Designing an antibody against a DUF6455 domain

A phenylalanine sits on a helix of the DUF6455 domain-containing protein from Tranquillimonas alkanivorans, offering a hydrophobic ring among charged neighbors. That protein was the target, and the binder was an antibody Fv. Every structure and binding effect here is a model's prediction, plausible perhaps, but never measured.

Target: MLGMSRYDRHAMLVNRMADTAGVDLGEALQRGRITPDDLSDLVFSCVACRDADACPKWLDDHAGRTVPAPGFCRNKPWFEARRAEVVADAPRDHGEER

Starting design: VH: QVQLQESGPGLVAPSQSLSITCTVSGFSRTYFGINWVRQPPGKGLEWLGMIYENGSTYYNSALKSRLSISKDNSKSQVFLKMNSLHTDDTARYYCAREKKATLDYWGQGTTVTVSS VL: DIVLTQSPASLSASVGETVTITCRASGNIELVLAWYQQKQGKSPQLLVYYASLLADGVPSRFSGSGSGTQYSLKINSLQPDDFGSYYCQHPEGNESTFGGGTKLEIK

HC and LC mark the antibody's heavy and light chains, each numbered sequentially, and residues without either label belong to the target. At the outset, HC Lys99 and Lys100 paired with Asp37 and Asp41, HC Glu98 paired with Arg74, and LC Tyr49, Tyr50 and Leu53 gathered around that ring, Phe44.

1. LC G93S changed a CDR-L3 glycine whose backbone hydrogen-bonded to Arg74. Predicted engagement of the target persisted essentially unchanged, so the start remained the running best. The serine bonded to the backbone of Ala48 instead, and LC Asn94 reached Arg50, apparently an even trade.

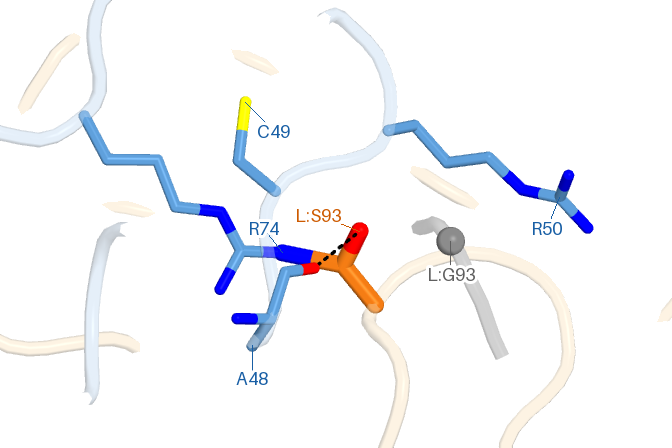
LC G93S overlaid near Ala48, Arg50 and Arg74, with the old side chain gray, the new one orange and target residues blue. In every panel, a dashed line is a polar contact in that particular model; some don't hold up in repeat predictions, and the text doesn't count them.

2. HC Y52W with LC V32F+G93Q enlarged a tyrosine resting on Pro77, a valine against Val47 and Ala48, and the same glycine. Under these edits, modelled binding was about the same, and none was kept. The tryptophan moved to Ser45 and Arg74, the phenylalanine retained the valine's partners, and the glutamine only grazed the target. The extra bulk seemed to fit without paying off.

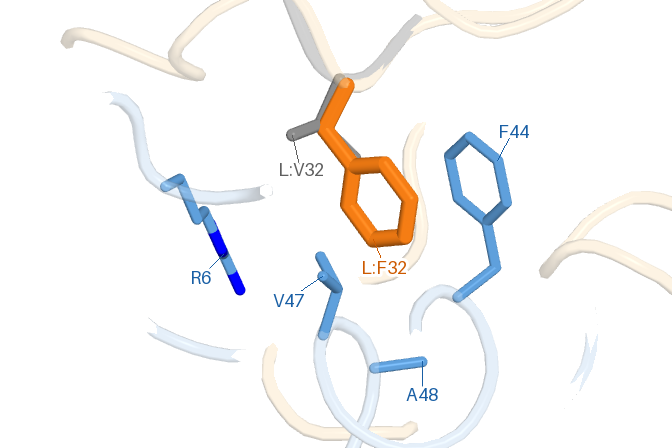
LC V32F overlaid beside Phe44, Val47 and Ala48.

3. HC Y31R replaced a CDR-H1 tyrosine that hydrogen-bonded to Asp38 and leaned on Trp78. Taken on its own, it appeared binding-neutral in the prediction and was set aside. The arginine stayed against Trp78 and formed a salt bridge with Asp41, perhaps just making up for the lost Asp38 bond.

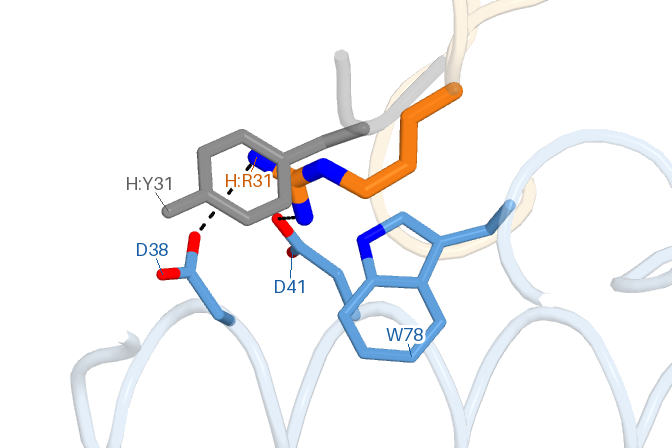
HC Y31R with Asp38, Asp41 and Trp78.

4. HC T30R+N54G+K100E altered a threonine with no lasting contact, an asparagine against Pro77, and the CDR-H3 lysine spanning Asp37, Ser40, Asp41 and Phe44. Predicted engagement waned sharply, and the model could not place the variant reliably. A glutamate facing the aspartates would probably be repelled, though the other edits may share the blame.

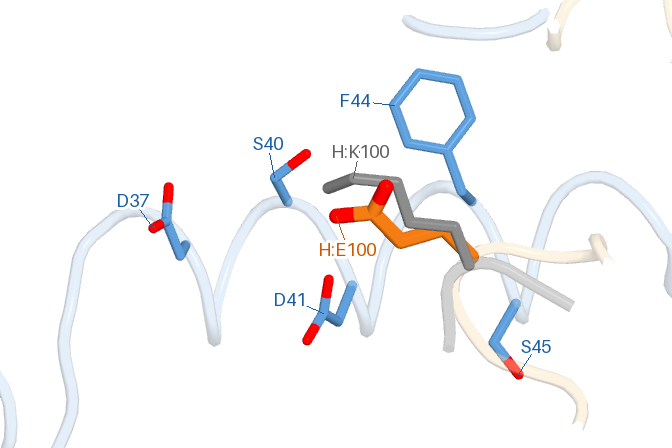
HC K100E with Asp37, Ser40, Asp41 and Phe44.

5. HC E53L with LC Y49W+P91L changed a glutamate with no regular partner, a framework tyrosine against Phe44, and a proline skimming Ala48 and Arg74. Computed binding was worse under this combination, and its position on the target was uncertain. Tryptophan may have crowded Phe44, but no edit was isolated.

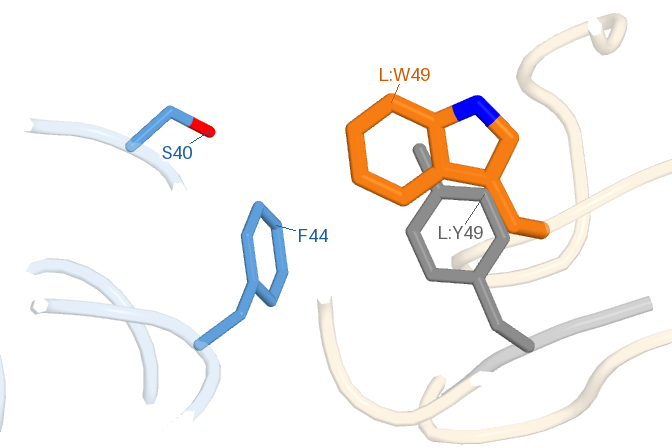
LC Y49W near Ser40 and Phe44.

6. HC Y52N+Y58I+E98D replaced the tyrosine on Pro77, another just brushing it, and the glutamate paired with Arg74. Together they appeared to disfavor binding in the model, which found no convincing arrangement. Losing the rings near the proline could have mattered, as could the aspartate's shorter reach.

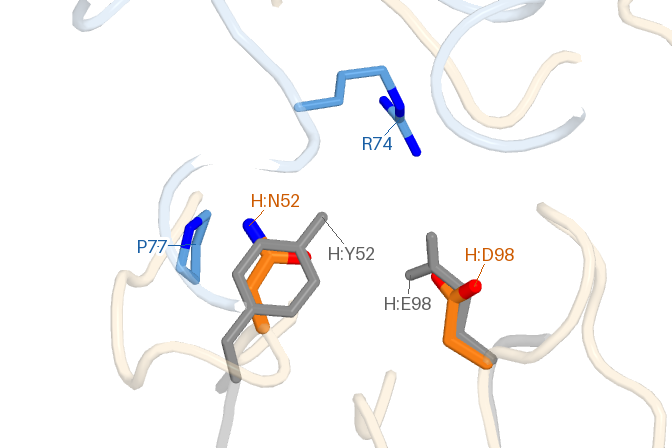
HC Y52N+E98D laid onto the earlier pose, beside Arg74 and Pro77.

7. HC F32K swapped out a CDR-H1 phenylalanine lying against Asp41. Predicted engagement intensified, and this variant became the running best. The lysine formed a salt bridge with Asp41, hydrogen-bonded to Ser45 and Asn75, and lay along Trp78. An amine likely suited this acidic, polar spot better than a ring. The antibody also shifted: HC Thr30 met Arg82, HC Glu53 formed a salt bridge with it, and HC Lys100 traded its Asp41 salt bridge for a backbone hydrogen bond.

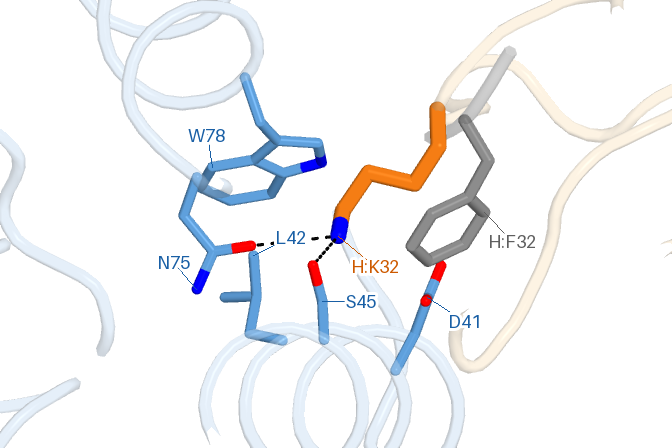
HC F32K among Asp41, Ser45, Asn75 and Trp78.

8. HC E98G removed the CDR-H3 side chain paired with Arg74. Under E98G, expected binding was worse than for the running best. Glycine made no lasting contact, and the loss spread: HC Lys32 gave up its Asp41 salt bridge, HC Thr30 left Arg82, and LC Val32 left Ala48. The glutamate probably helped seat the whole interface.

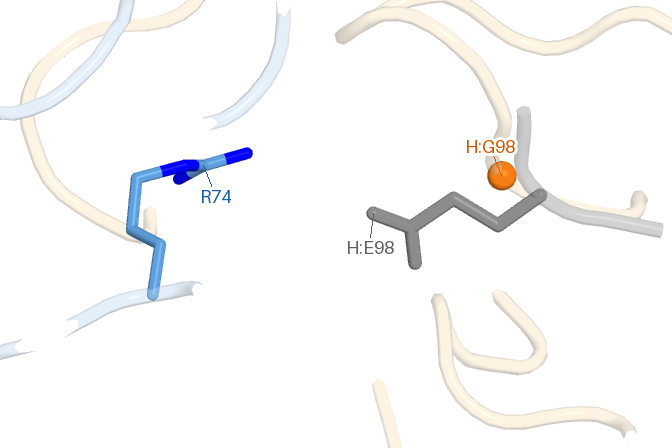
HC E98G beside Arg74.

9. HC N54S shortened a CDR-H2 asparagine that touched Pro77 and now hydrogen-bonded to Glu80. By itself, it appeared to disfavor binding in the prediction and was dropped. Serine held on to neither partner, presumably for lack of reach.

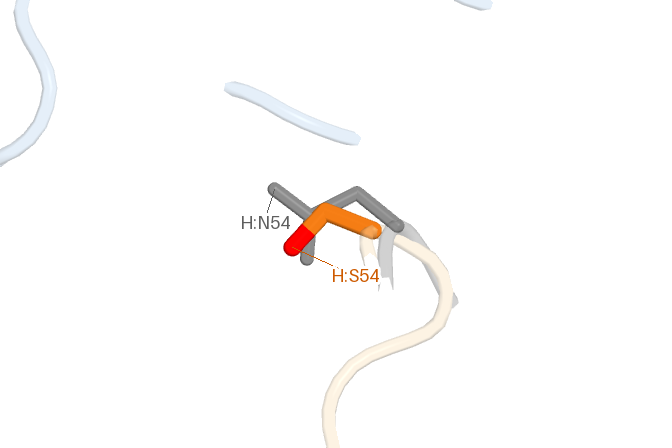
HC N54S overlaid, with no target residue close enough to draw.

10. LC E30H replaced a CDR-L1 glutamate that lay against Arg6 and formed a salt bridge with it. Modelled engagement strengthened, and the edit joined HC F32K in the running best. Histidine still rested against Arg6, without the salt bridge. A ring can stack on arginine, but the contacts alone did not explain the gain.

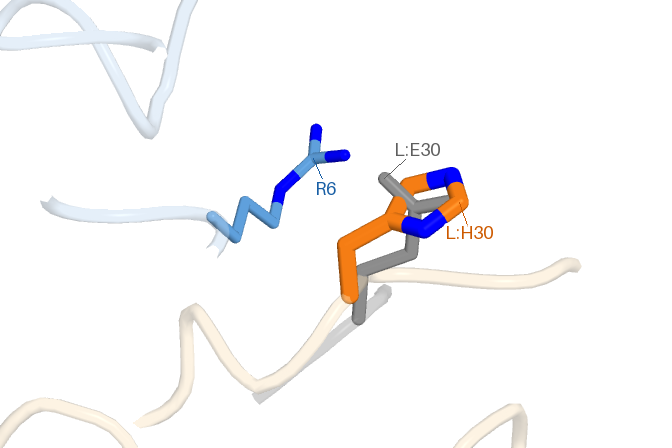
LC E30H next to Arg6.

11. HC R29G+S56L with LC L53P changed an arginine now paired with Glu85, a serine against Pro77, and a leucine against Phe44. Under these edits, predicted binding was far worse, with no dependable placement. Glycine could not keep the salt bridge, and proline may have distorted CDR-L2, but their effects could not be separated.

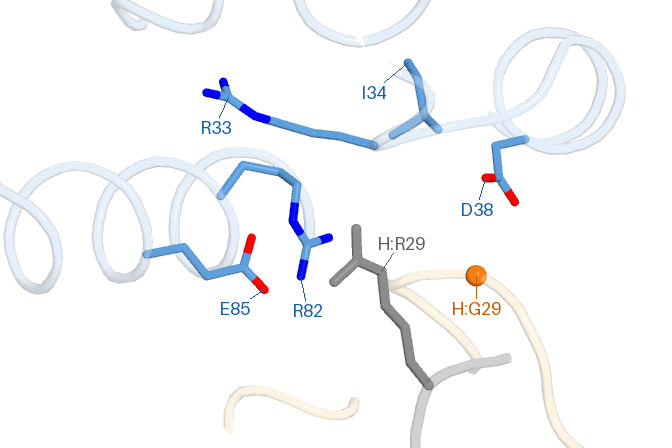
HC R29G laid onto the earlier pose, near Arg33, Arg82 and Glu85.

12. HC N54S returned on the updated running best, where the asparagine touched Ala81 as well as Pro77 and Glu80. Taken alone, it appeared to disfavor binding strongly in the model. Serine kept only Pro77, and HC Glu53 slipped off Ala81, although HC Thr30 gained Asp38. Both tests lost the Glu80 hydrogen bond, suggesting that the longer amide mattered.

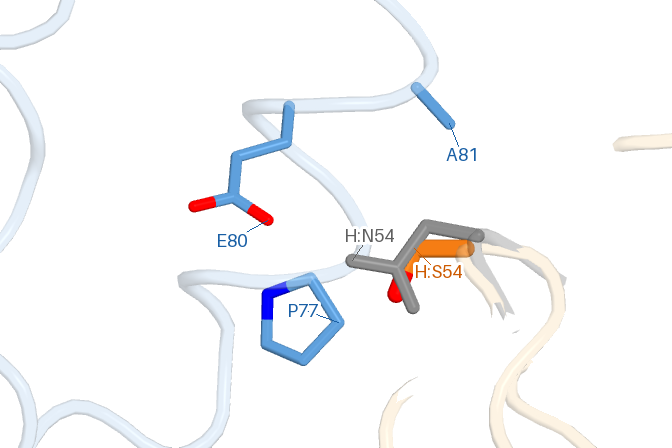
HC N54S with Pro77, Glu80 and Ala81.

13. LC L31E put a charge in place of a CDR-L1 leucine that had no consistent partner. Computed engagement held about level, and the edit was not kept. HC Arg29 picked up Arg33, but the glutamate itself found no partner, probably because it sat outside the interface.

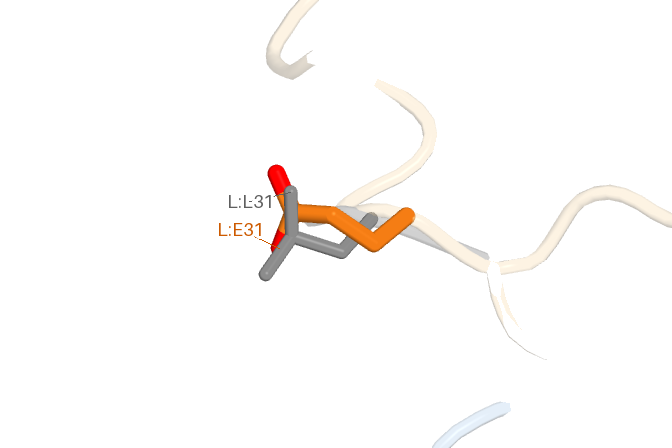
LC L31E, with no target residue within drawing range.

14. HC Y52E with LC Y50H+L53I replaced the tyrosine on Pro77, the tyrosine covering Phe44 and Val47, and the leucine beside Phe44. Predicted binding was much worse under this set. The glutamate scarcely reached Pro77, the histidine lost Val47, and both LC replacements still met Phe44. HC Glu53 also parted from Ala81 and Arg82. Thinner hydrophobic cover on both patches was a plausible cause.

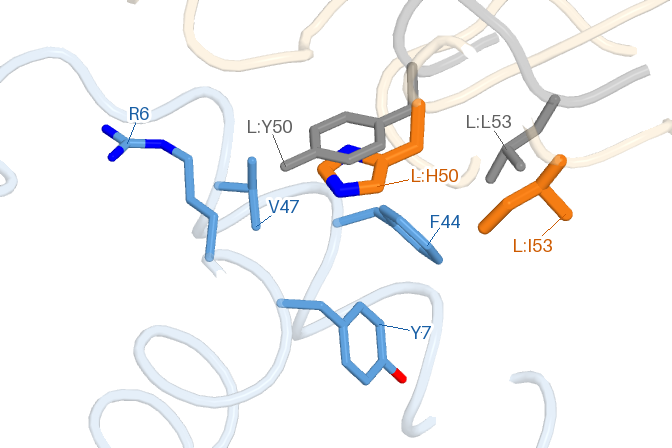
LC Y50H+L53I near Arg6, Phe44 and Val47.

15. HC Y31S+K100R with LC P91L changed a tyrosine that had by now lost its contacts, the lysine against Asp37, Asp41 and Phe44, and the proline skimming Ala48 and Arg74. Together they appeared to favor binding in the prediction, and all were kept. The arginine preserved the lysine's contacts and added a hydrogen bond to Ser40, the leucine settled against Arg74, and the serine stayed clear. HC Tyr52 gained a hydrogen bond to Arg74 and LC Gly93 one to the Ala48 backbone, while HC Arg29 lost its Glu85 salt bridge. A closer fit around Ser40 and Arg74 may have helped, though no edit could be credited alone.

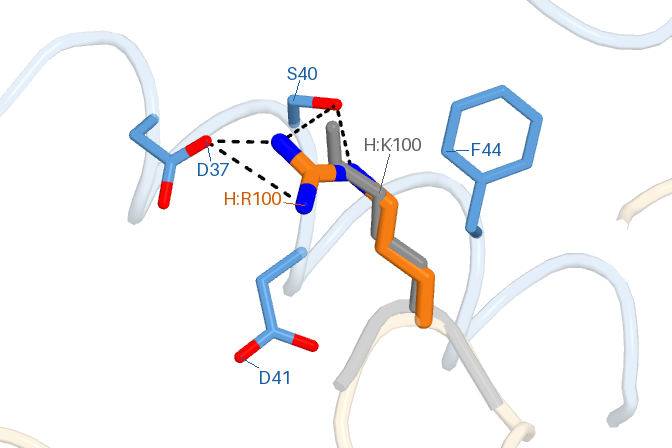
HC K100R with Asp37, Ser40, Asp41 and Phe44.

The best design overall carried HC Y31S+F32K+K100R and LC E30H+P91L. It was predicted to bind far better than the start, with a confidently modelled interface.

Final design: VH: QVQLQESGPGLVAPSQSLSITCTVSGFSRTSKGINWVRQPPGKGLEWLGMIYENGSTYYNSALKSRLSISKDNSKSQVFLKMNSLHTDDTARYYCAREKRATLDYWGQGTTVTVSS VL: DIVLTQSPASLSASVGETVTITCRASGNIHLVLAWYQQKQGKSPQLLVYYASLLADGVPSRFSGSGSGTQYSLKINSLQPDDFGSYYCQHLEGNESTFGGGTKLEIK

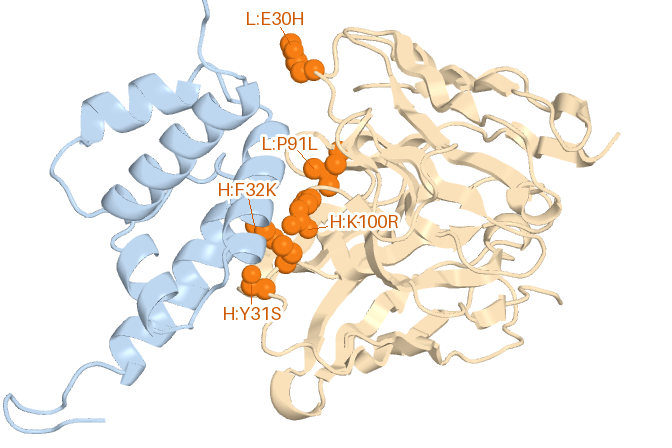
The final complex, with the target pale blue, the binder pale orange and the changed side chains as orange spheres.

The predictions favored positive side chains facing Asp37 and Asp41: lysine at HC 32 and 99, and arginine or lysine at HC 100. Arg74 was well served by HC Glu98, flanked by HC Tyr52 and LC Leu91. Phe44, Val47 and Ala48 took aromatic and aliphatic cover from LC Val32, Tyr49, Tyr50 and Leu53. Further along, the favored design kept a ring at HC 52 on Pro77, an asparagine at HC 54 for Glu80 and a glutamate at HC 53 for Arg82, while Arg6 preferred histidine to glutamate at LC 30.

The clearest things to avoid, by these predictions, were shortening HC Asn54 and stripping away HC Glu98. An acid at HC 100, a small polar residue at HC 52 and disruption of the group around Phe44 also looked unfavorable, though those were tested only in combinations.